The site on this S24 family peptidase from Ileibacterium valens poses a problem of fit. Its strands present aromatic and aliphatic side chains beside loops carrying lysines and glutamates, so a binder has to cover a greasy surface while accommodating the charges around it. The binder here is a nanobody. All structures are modelled, and every verdict on binding is computed from them rather than measured.

Target sequence: MTAKMEDFIKTAVSDQADFAFTLSEPYFEPMLKVGDTVAFKNAKDIEVGEYGIFLIEGKPVLRQKGNGVIRSMNPDVPDHPIDENVICVGKLLGKLYKSPEELLQ

Starting nanobody: QVQLQESGGGLVQAGGSLRLSCAASGRVSNVIAMGWYRQAPGKERELVATITRLGNTIYADSVRGRFTIARDNAKNTVYLQMNSLNPEDTAVYYCNALALGIRPGLEMDYWGQGTQVTVSS

Modelled complex:
């Protein structure tokens, strides 16, 4: 179930990663595609403009931090205020790659 | 695969305290948060408290100020200190571990078997 870092080539991103998540929705295209695995560092908070995993009432979401809100890249999802029901889990570091060909594209 | 071992629970008089424990084992490296949910008869399971690896916490409004969640990362164990208990806290309490995986859409909630907490007036 858990992503195994040994399945990905070693990069500066993979060296810093604490956990990973594989995208199932298209809202980060063209930068990140459905099926891409992205790495995160554990964090208590992140800076405005950065992306991270947050929990909203215990449910994990990938969002961008705004001023007093977290934002979905899905335009149909309104901004969610940062309140007592929202906590940061980790900061997005970047994409992981399974092969050198993938990285050199 | 994450296994959860719960302990604690039982019967306590109103105003009393209990401490629940839950130890996680197995593939715990992908567990990003642990916590407690509860379910009273005839009601839906509700979040009580959750804690991240670095100690960020969420509490349900009904328990804020009375319950404290804490985490011992070396033991992969979370604790729920429940103070000032009242009969409305009576429920089965379930340990939860939230894991993220590399397969698309595979967020996994792992659950303990539950422990009964009964608060008598």
């Amino acid at each position: 179930m858990t992503a195994k870092m040994e399945d990905f080539i070693k990069t500066a991103v993979s060296d810093q990663a604490d956990f990973a998540f594989t995208l199932s929705e298209p809202y980060f295209e063209p930068m990140l595609k459905v099926g891409d695995t992205v790495a995160f560092k554990n964090a208590k908070d992140i800076e405005v403009g950065e992306y991270g995993i947050f929990l909203i009432e215990g449910k994990p979401v990938l969002r961008q931090k705004g001023n007093g809100v977290i934002r979905s890249m899905n335009p149909d999802v309104p901004d969610h205020p940062i309140d007592e029901n929202v906590i940061c889990v980790g900061k997005l570091l970047g994409k992981l790659y399974k092969s050198p060909e993938e990285l050199l594209q | 695969q994450v296994q959860l071992q719960e302990s604690g629970g039982g019967l306590v008089q109103a105003g009393g305290s209990l401490r629940l424990s839950c130890a996680a084992s197995g593939r715990v490296s992908n567990v990003i948060a642990m916590g407690w949910y509860r379910q009273a008869p005839g009601k839906e399971r509700e979040l009580v408290a959750t804690i991240t690896r670095l100690g960020n916490t969420i509490y349900a409004d009904s328990v804020r100020g009375r319950f404290t969640i804490a985490r011992d990362n070396a033991k992969n164990t979370v604790y729920l200190q429940m103070n000032s208990l009242n009969p409305e806290d009576t429920a089965v309490y379930y340990c939860n571990a939230l894991a993220l995986g590399i397969r698309p859409g595979l967020e996994m909630d792992y659950w303990g078997q539950g422990t009964q907490v009964t608060v008598s007036s």

Numbering runs sequentially along each chain, not by an antibody scheme. At the start, the nanobody's CDR1 meets target F19 and V89, its CDR2 lies against target K44 and I87, and its CDR3 covers target F21, I53 and P60. Each step edits the baseline, the best design so far.

Step 1, L54→K + G101→V, is a large predicted loss for binding. In the baseline, L54 rests on target N42, A43 and K44, and G101 grazes target A20 to T22. The variant cannot be placed reliably, so repulsion from target K44 and crowding by the valine are only possibilities.

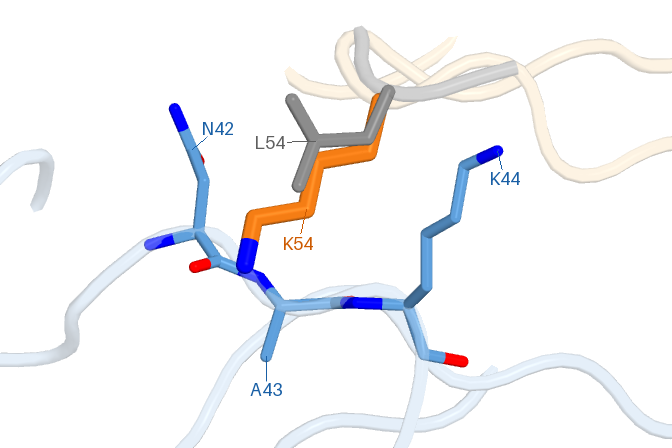
L54→K is laid onto the earlier pose beside target N42, A43 and K44, with the old side chain gray, the new one orange and target residues blue. These views use one predicted model apiece and draw its polar contacts as dashes; the description keeps to bonds found in a majority of the models.

Carrying N30→V + T50→S in step 2, the binder is expected to attach far less firmly. Binder N30 only brushes target T2, as binder T50 does target L55 and I87. Such light contacts do not explain why the variant finds no dependable pose.

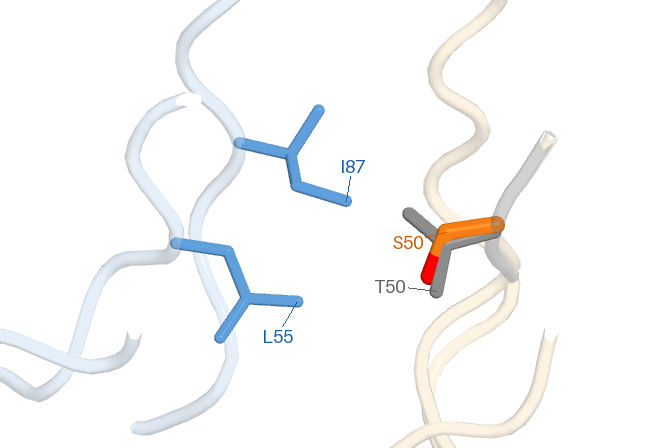
T50→S is overlaid on the earlier pose near target L55 and I87.

In step 3, the prediction is that R27→W + L100→P strengthens binding. Tryptophan packs against target T2 and K4, where arginine put one positive charge near another. Proline keeps target F21 but gives up leucine's contacts with target F19, I53 and P60. Charge relief or a stiffer CDR3 could be responsible, and both edits enter the baseline.

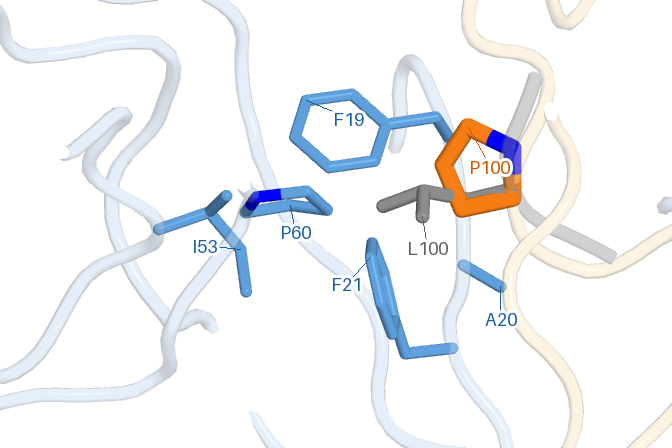
L100→P is shown with target F19, F21, I53 and P60.

Step 4, N56→D + I58→P, is a computed loss for binding. Aspartate stays on target I87 but loses asparagine's hydrogen bonds to the backbone of target K44 and C88, plausibly because its side chain has no donor. Proline lets go of target L55, N85 and I87. New hydrogen bonds from binder N30 and R53 apparently do not compensate.

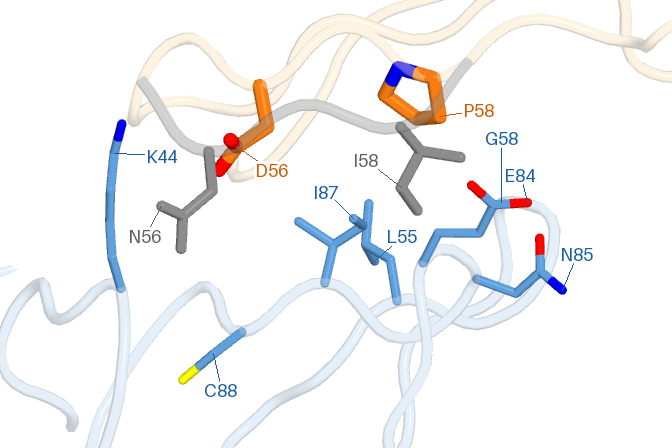
N56→D + I58→P is shown with target K44, L55, N85, I87 and C88.

With N56→I + G101→Y in step 5, the binder is predicted to hold far less firmly. No trustworthy pose emerges. Isoleucine cannot reproduce the hydrogen bonds to target K44 and C88, and tyrosine may not fit where glycine skims target A20.

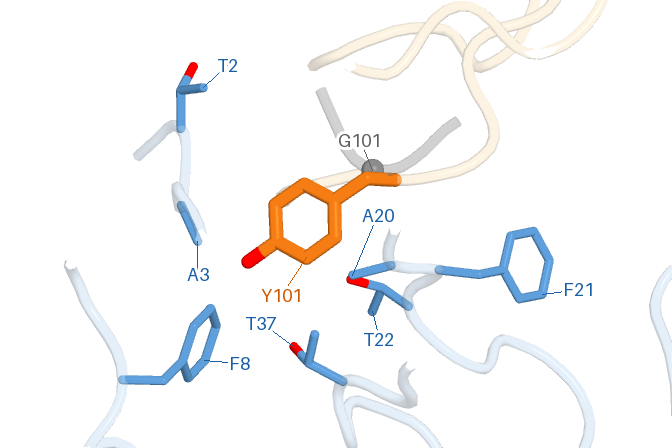
G101→Y appears among target A3, F8, A20, F21 and T22.

For step 6, the expectation is that I58→N greatly weakens binding. Isoleucine lies on target L55, N85 and I87, and this edit alone leaves the complex without a reliable placement. A polar amide probably pays to shed water against that largely nonpolar patch and gets little back.

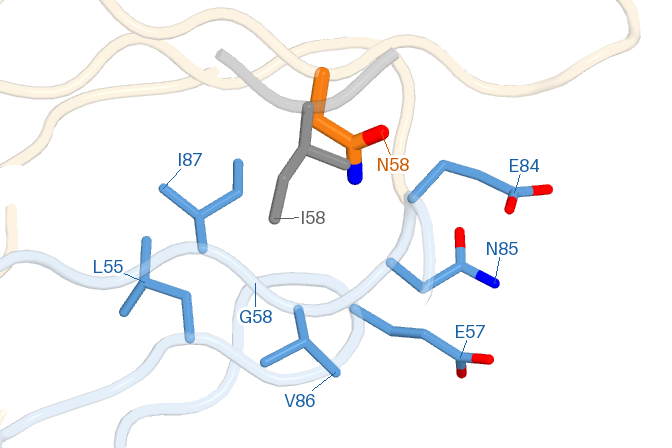
I58→N is shown beside target L55, N85 and I87.

Step 7, I32→L + T57→S, is a modelled loss for binding. Leucine meets target F19 and V89 just as isoleucine does, and serine keeps threonine's glancing contact with target I87. The unchanged partners leave the loss unexplained.

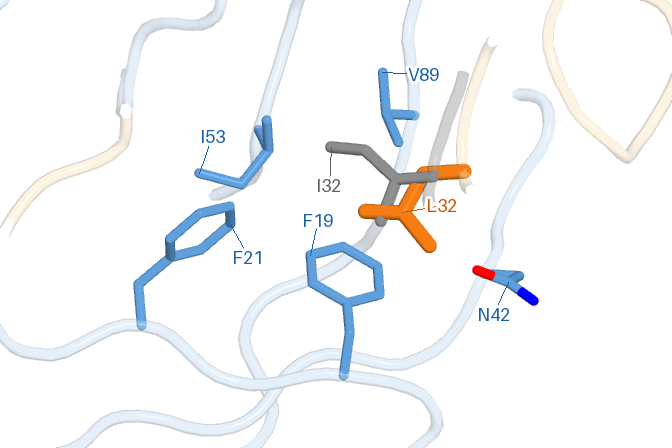
I32→L is drawn with target F19 and V89.

Carrying I58→A in step 8, the binder is expected to attach more firmly. Alanine keeps target I87 while releasing target L55 and N85, and binder D61 no longer sits close to the like charge of target E84. A small nonpolar side chain may let CDR2 settle better without the cost of burying an amide. A58 joins the baseline.

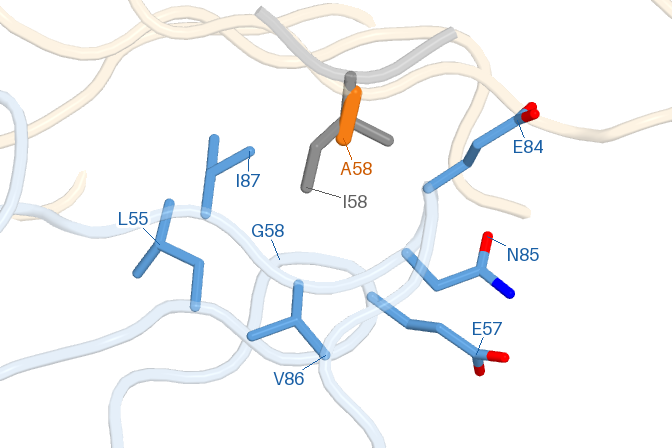
I58→A is shown with target L55, E84, N85 and I87.

In step 9, the prediction is that W27→R + G101→S + E107→F strengthens binding. Glutamate has no lasting partner, whereas phenylalanine covers target F21, I53 and P60, the hydrophobic patch that binder L100 occupies in the starting design. Arginine returns beside target K4, and the light contacts of position 101 shift from target F21 and T22 to the target's first three residues.

Elsewhere, binder N30 gains hydrogen bonds to target T2 and A3, binder P100 trades target F21 for A20, and binder I102 loses target F8 and T22. Filling the patch is an attractive explanation, though no edit is isolated. All three carry forward.

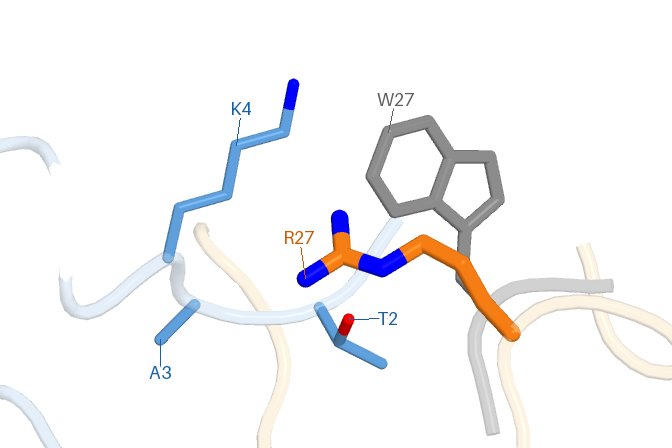
W27→R is shown next to target T2, A3 and K4.

Step 10, R27→I + L98→V + P100→S, is predicted to be roughly binding-neutral, and the baseline stays. Isoleucine loses both the packing and the charge conflict with target K4. Valine still reaches target P60, and serine keeps target F19 but not A20. Hydrogen bonds to target M1 and T2 go while one to target T22 returns, so the changes may offset each other.

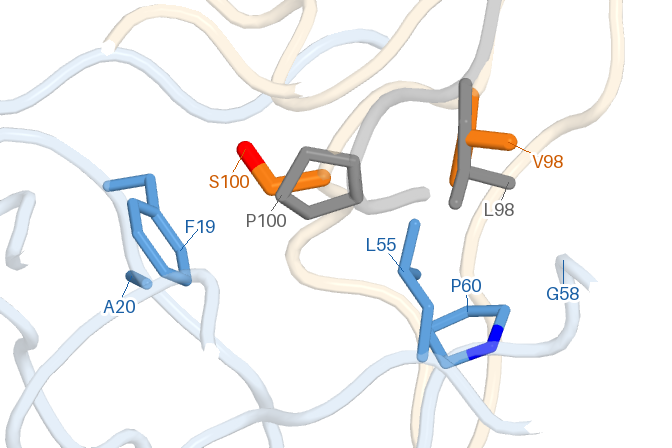
P100→S + L98→V is drawn with target F19, A20 and P60.

With I32→V + Y110→R in step 11, the binder is expected to attach about as firmly, and neither edit is kept. Valine preserves the packing on target F19 and V89, and arginine forfeits only tyrosine's faint touch on target T2.

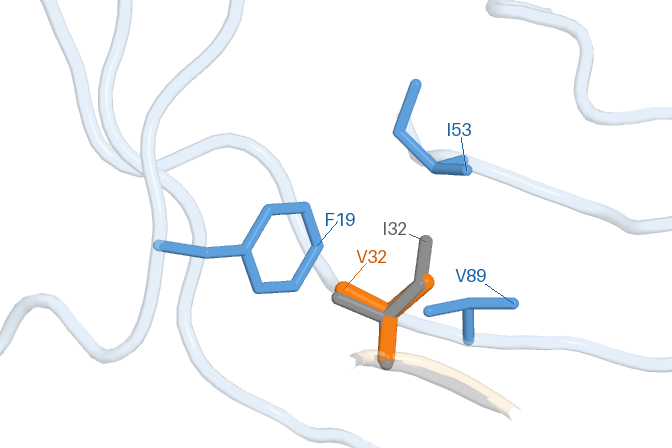
I32→V appears with target F19, I53 and V89.

For step 12, the prediction is that I102→S leaves binding essentially unchanged, so I102 stays. Serine retains the backbone-to-backbone hydrogen bond with target M1 and adds one from its side chain. It loses the packing on target A3, and binder N30 loses its bond to that residue.

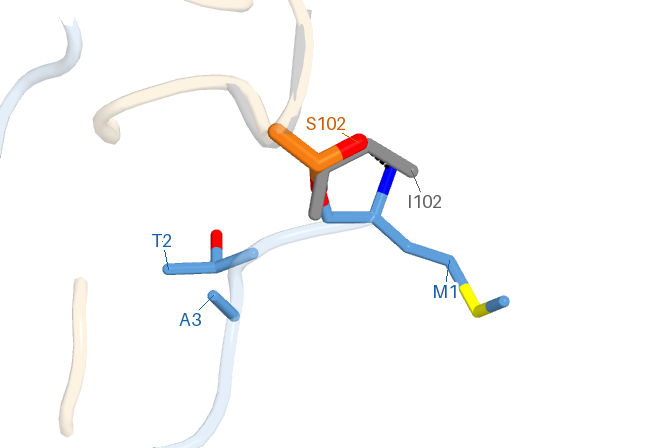
I102→S is shown beside target M1, T2 and A3.

Step 13, A58→R + P104→L + F107→M, is a large computed loss for binding. It disturbs three contacts at once: alanine on target I87, proline on target T22 and S24, and phenylalanine on target F21, I53 and P60. With no credible pose the cause remains open, although arginine seems ill suited to a position that favors alanine.

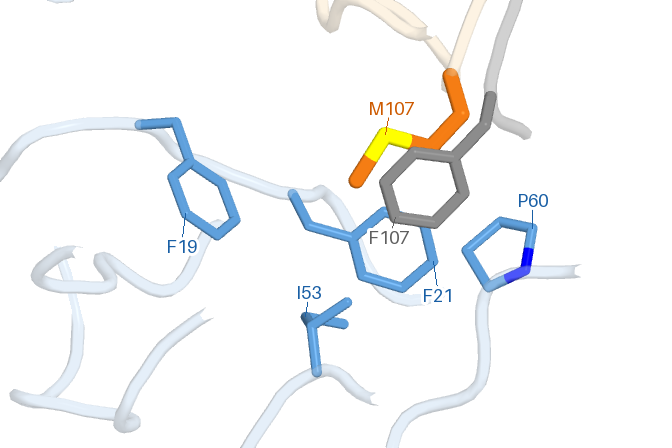
F107→M is laid onto the earlier pose near target F19, F21, I53 and P60.

Carrying I102→D in step 14, the binder is predicted to attach with about equal firmness, and the baseline holds. Aspartate loses target T2 but keeps target M1 and A3, along with the backbone bond to M1. Since isoleucine, serine and aspartate all serve, the main chain probably matters most here.

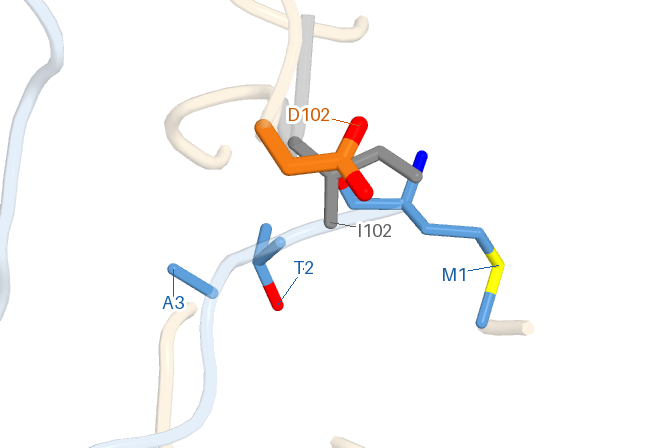
I102→D is drawn with target M1, T2 and A3.

In step 15, the expectation is that P100→R + P104→E sharply weakens binding. The prolines sit against target F19 and A20 and against target T22 and S24, while their charged replacements make only marginal contact. CDR1 also loses contacts with target T2 and K4. The rings may supply both nonpolar surface and loop shape.

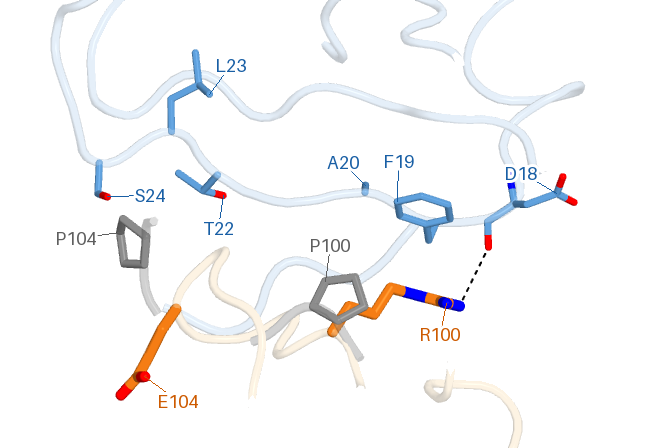
P100→R + P104→E is shown with target F19, A20, T22 and S24.

Step 16, I32→A + T50→S, is a large modelled loss for binding. Alanine loses target F19 and scarcely reaches target V89, while serine, like threonine, only skims target L55 and I87. A gap at binder position 32 is the visible explanation, but T50→S is also part of the large loss in step 2 and may contribute.

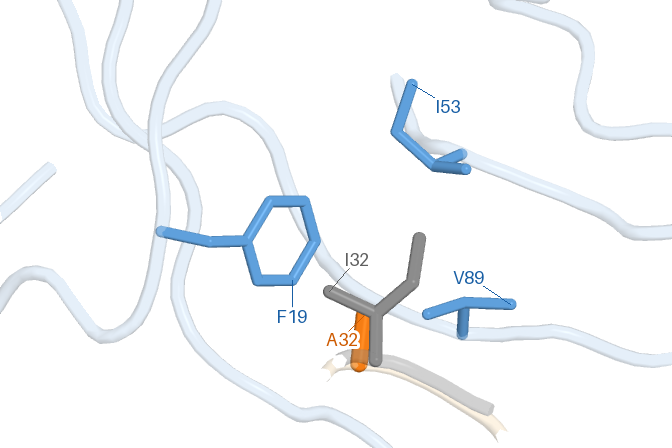
I32→A appears beside target F19, I53 and V89.

With N30→W + R53→F + Y110→N in step 17, the binder is expected to hold less firmly. Tryptophan spreads over target T2 to M5, F19 and A20, but gives up the hydrogen bonds to target T2 and A3. Phenylalanine packs against target N42, which arginine only grazes, and position 110 loses its touch on target T2. The added packing may not repay the lost bonds.

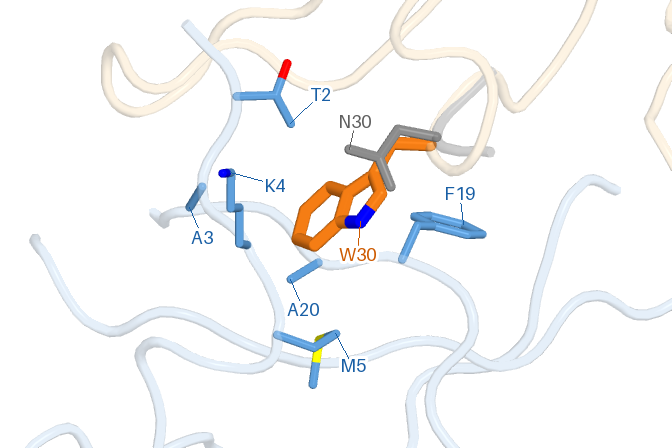
N30→W is shown among target T2, A3, K4, M5, F19 and A20.

For step 18, the prediction is that L54→V + P100→K + F107→Y greatly weakens binding. Valine keeps target N42, A43 and K44, lysine exchanges target A20 for F21, and tyrosine loses target I53. CDR1 also loses its packing on target K4 and its hydrogen bond to target T2. Bringing a charge and a hydroxyl onto the hydrophobic patch is a plausible cause.

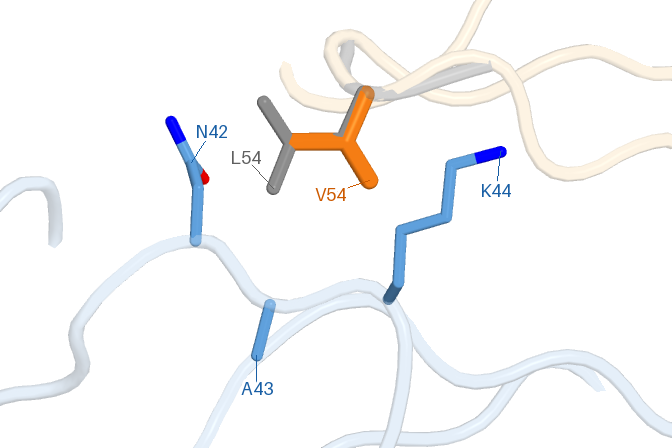
L54→V is drawn with target N42, A43 and K44.

The best design is the baseline from step 9, which is predicted to bind far better than the start and has a confidently modelled interface. Its net edits are I58→A + L100→P + G101→S + E107→F.

Final nanobody: QVQLQESGGGLVQAGGSLRLSCAASGRVSNVIAMGWYRQAPGKERELVATITRLGNTAYADSVRGRFTIARDNAKNTVYLQMNSLNPEDTAVYYCNALAPSIRPGLFMDYWGQGTQVTVSS

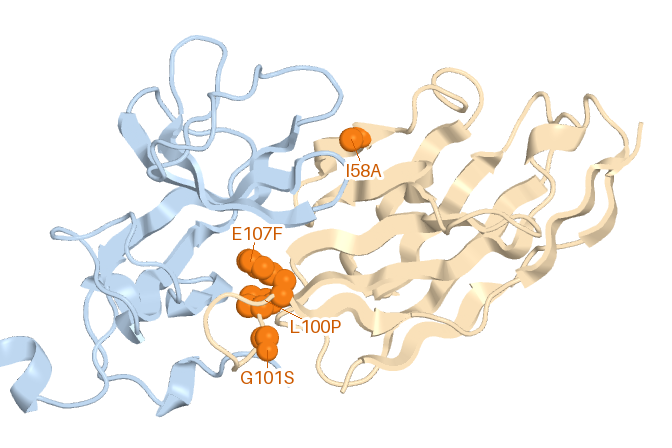
The whole final complex is shown with the target pale blue, the binder pale orange and the side chains that differ from the start as orange spheres.

The predictions favor a binder that covers the target's strands with nonpolar side chains of fitting size. That means F107 on target F21, I53 and P60, isoleucine or valine at position 32 on target F19 and V89, and alanine at position 58 on target I87, the only gain traced to a single edit. Around this core they favor keeping the binder's hydrogen-bonding asparagines, N30 for target T2 and A3 and N56 for the backbone of target K44 and C88, with compact residues at binder positions 100, 101 and 104. Binder position 102 accepts varied side chains, and position 27 appears tolerant too.

The predictions disfavor asparagine at binder position 58. On the weaker evidence of combined edits, they also argue against long charged side chains at binder positions 58, 100 and 104, bulk at 101, alanine at 32, serine at 50 and replacing L54.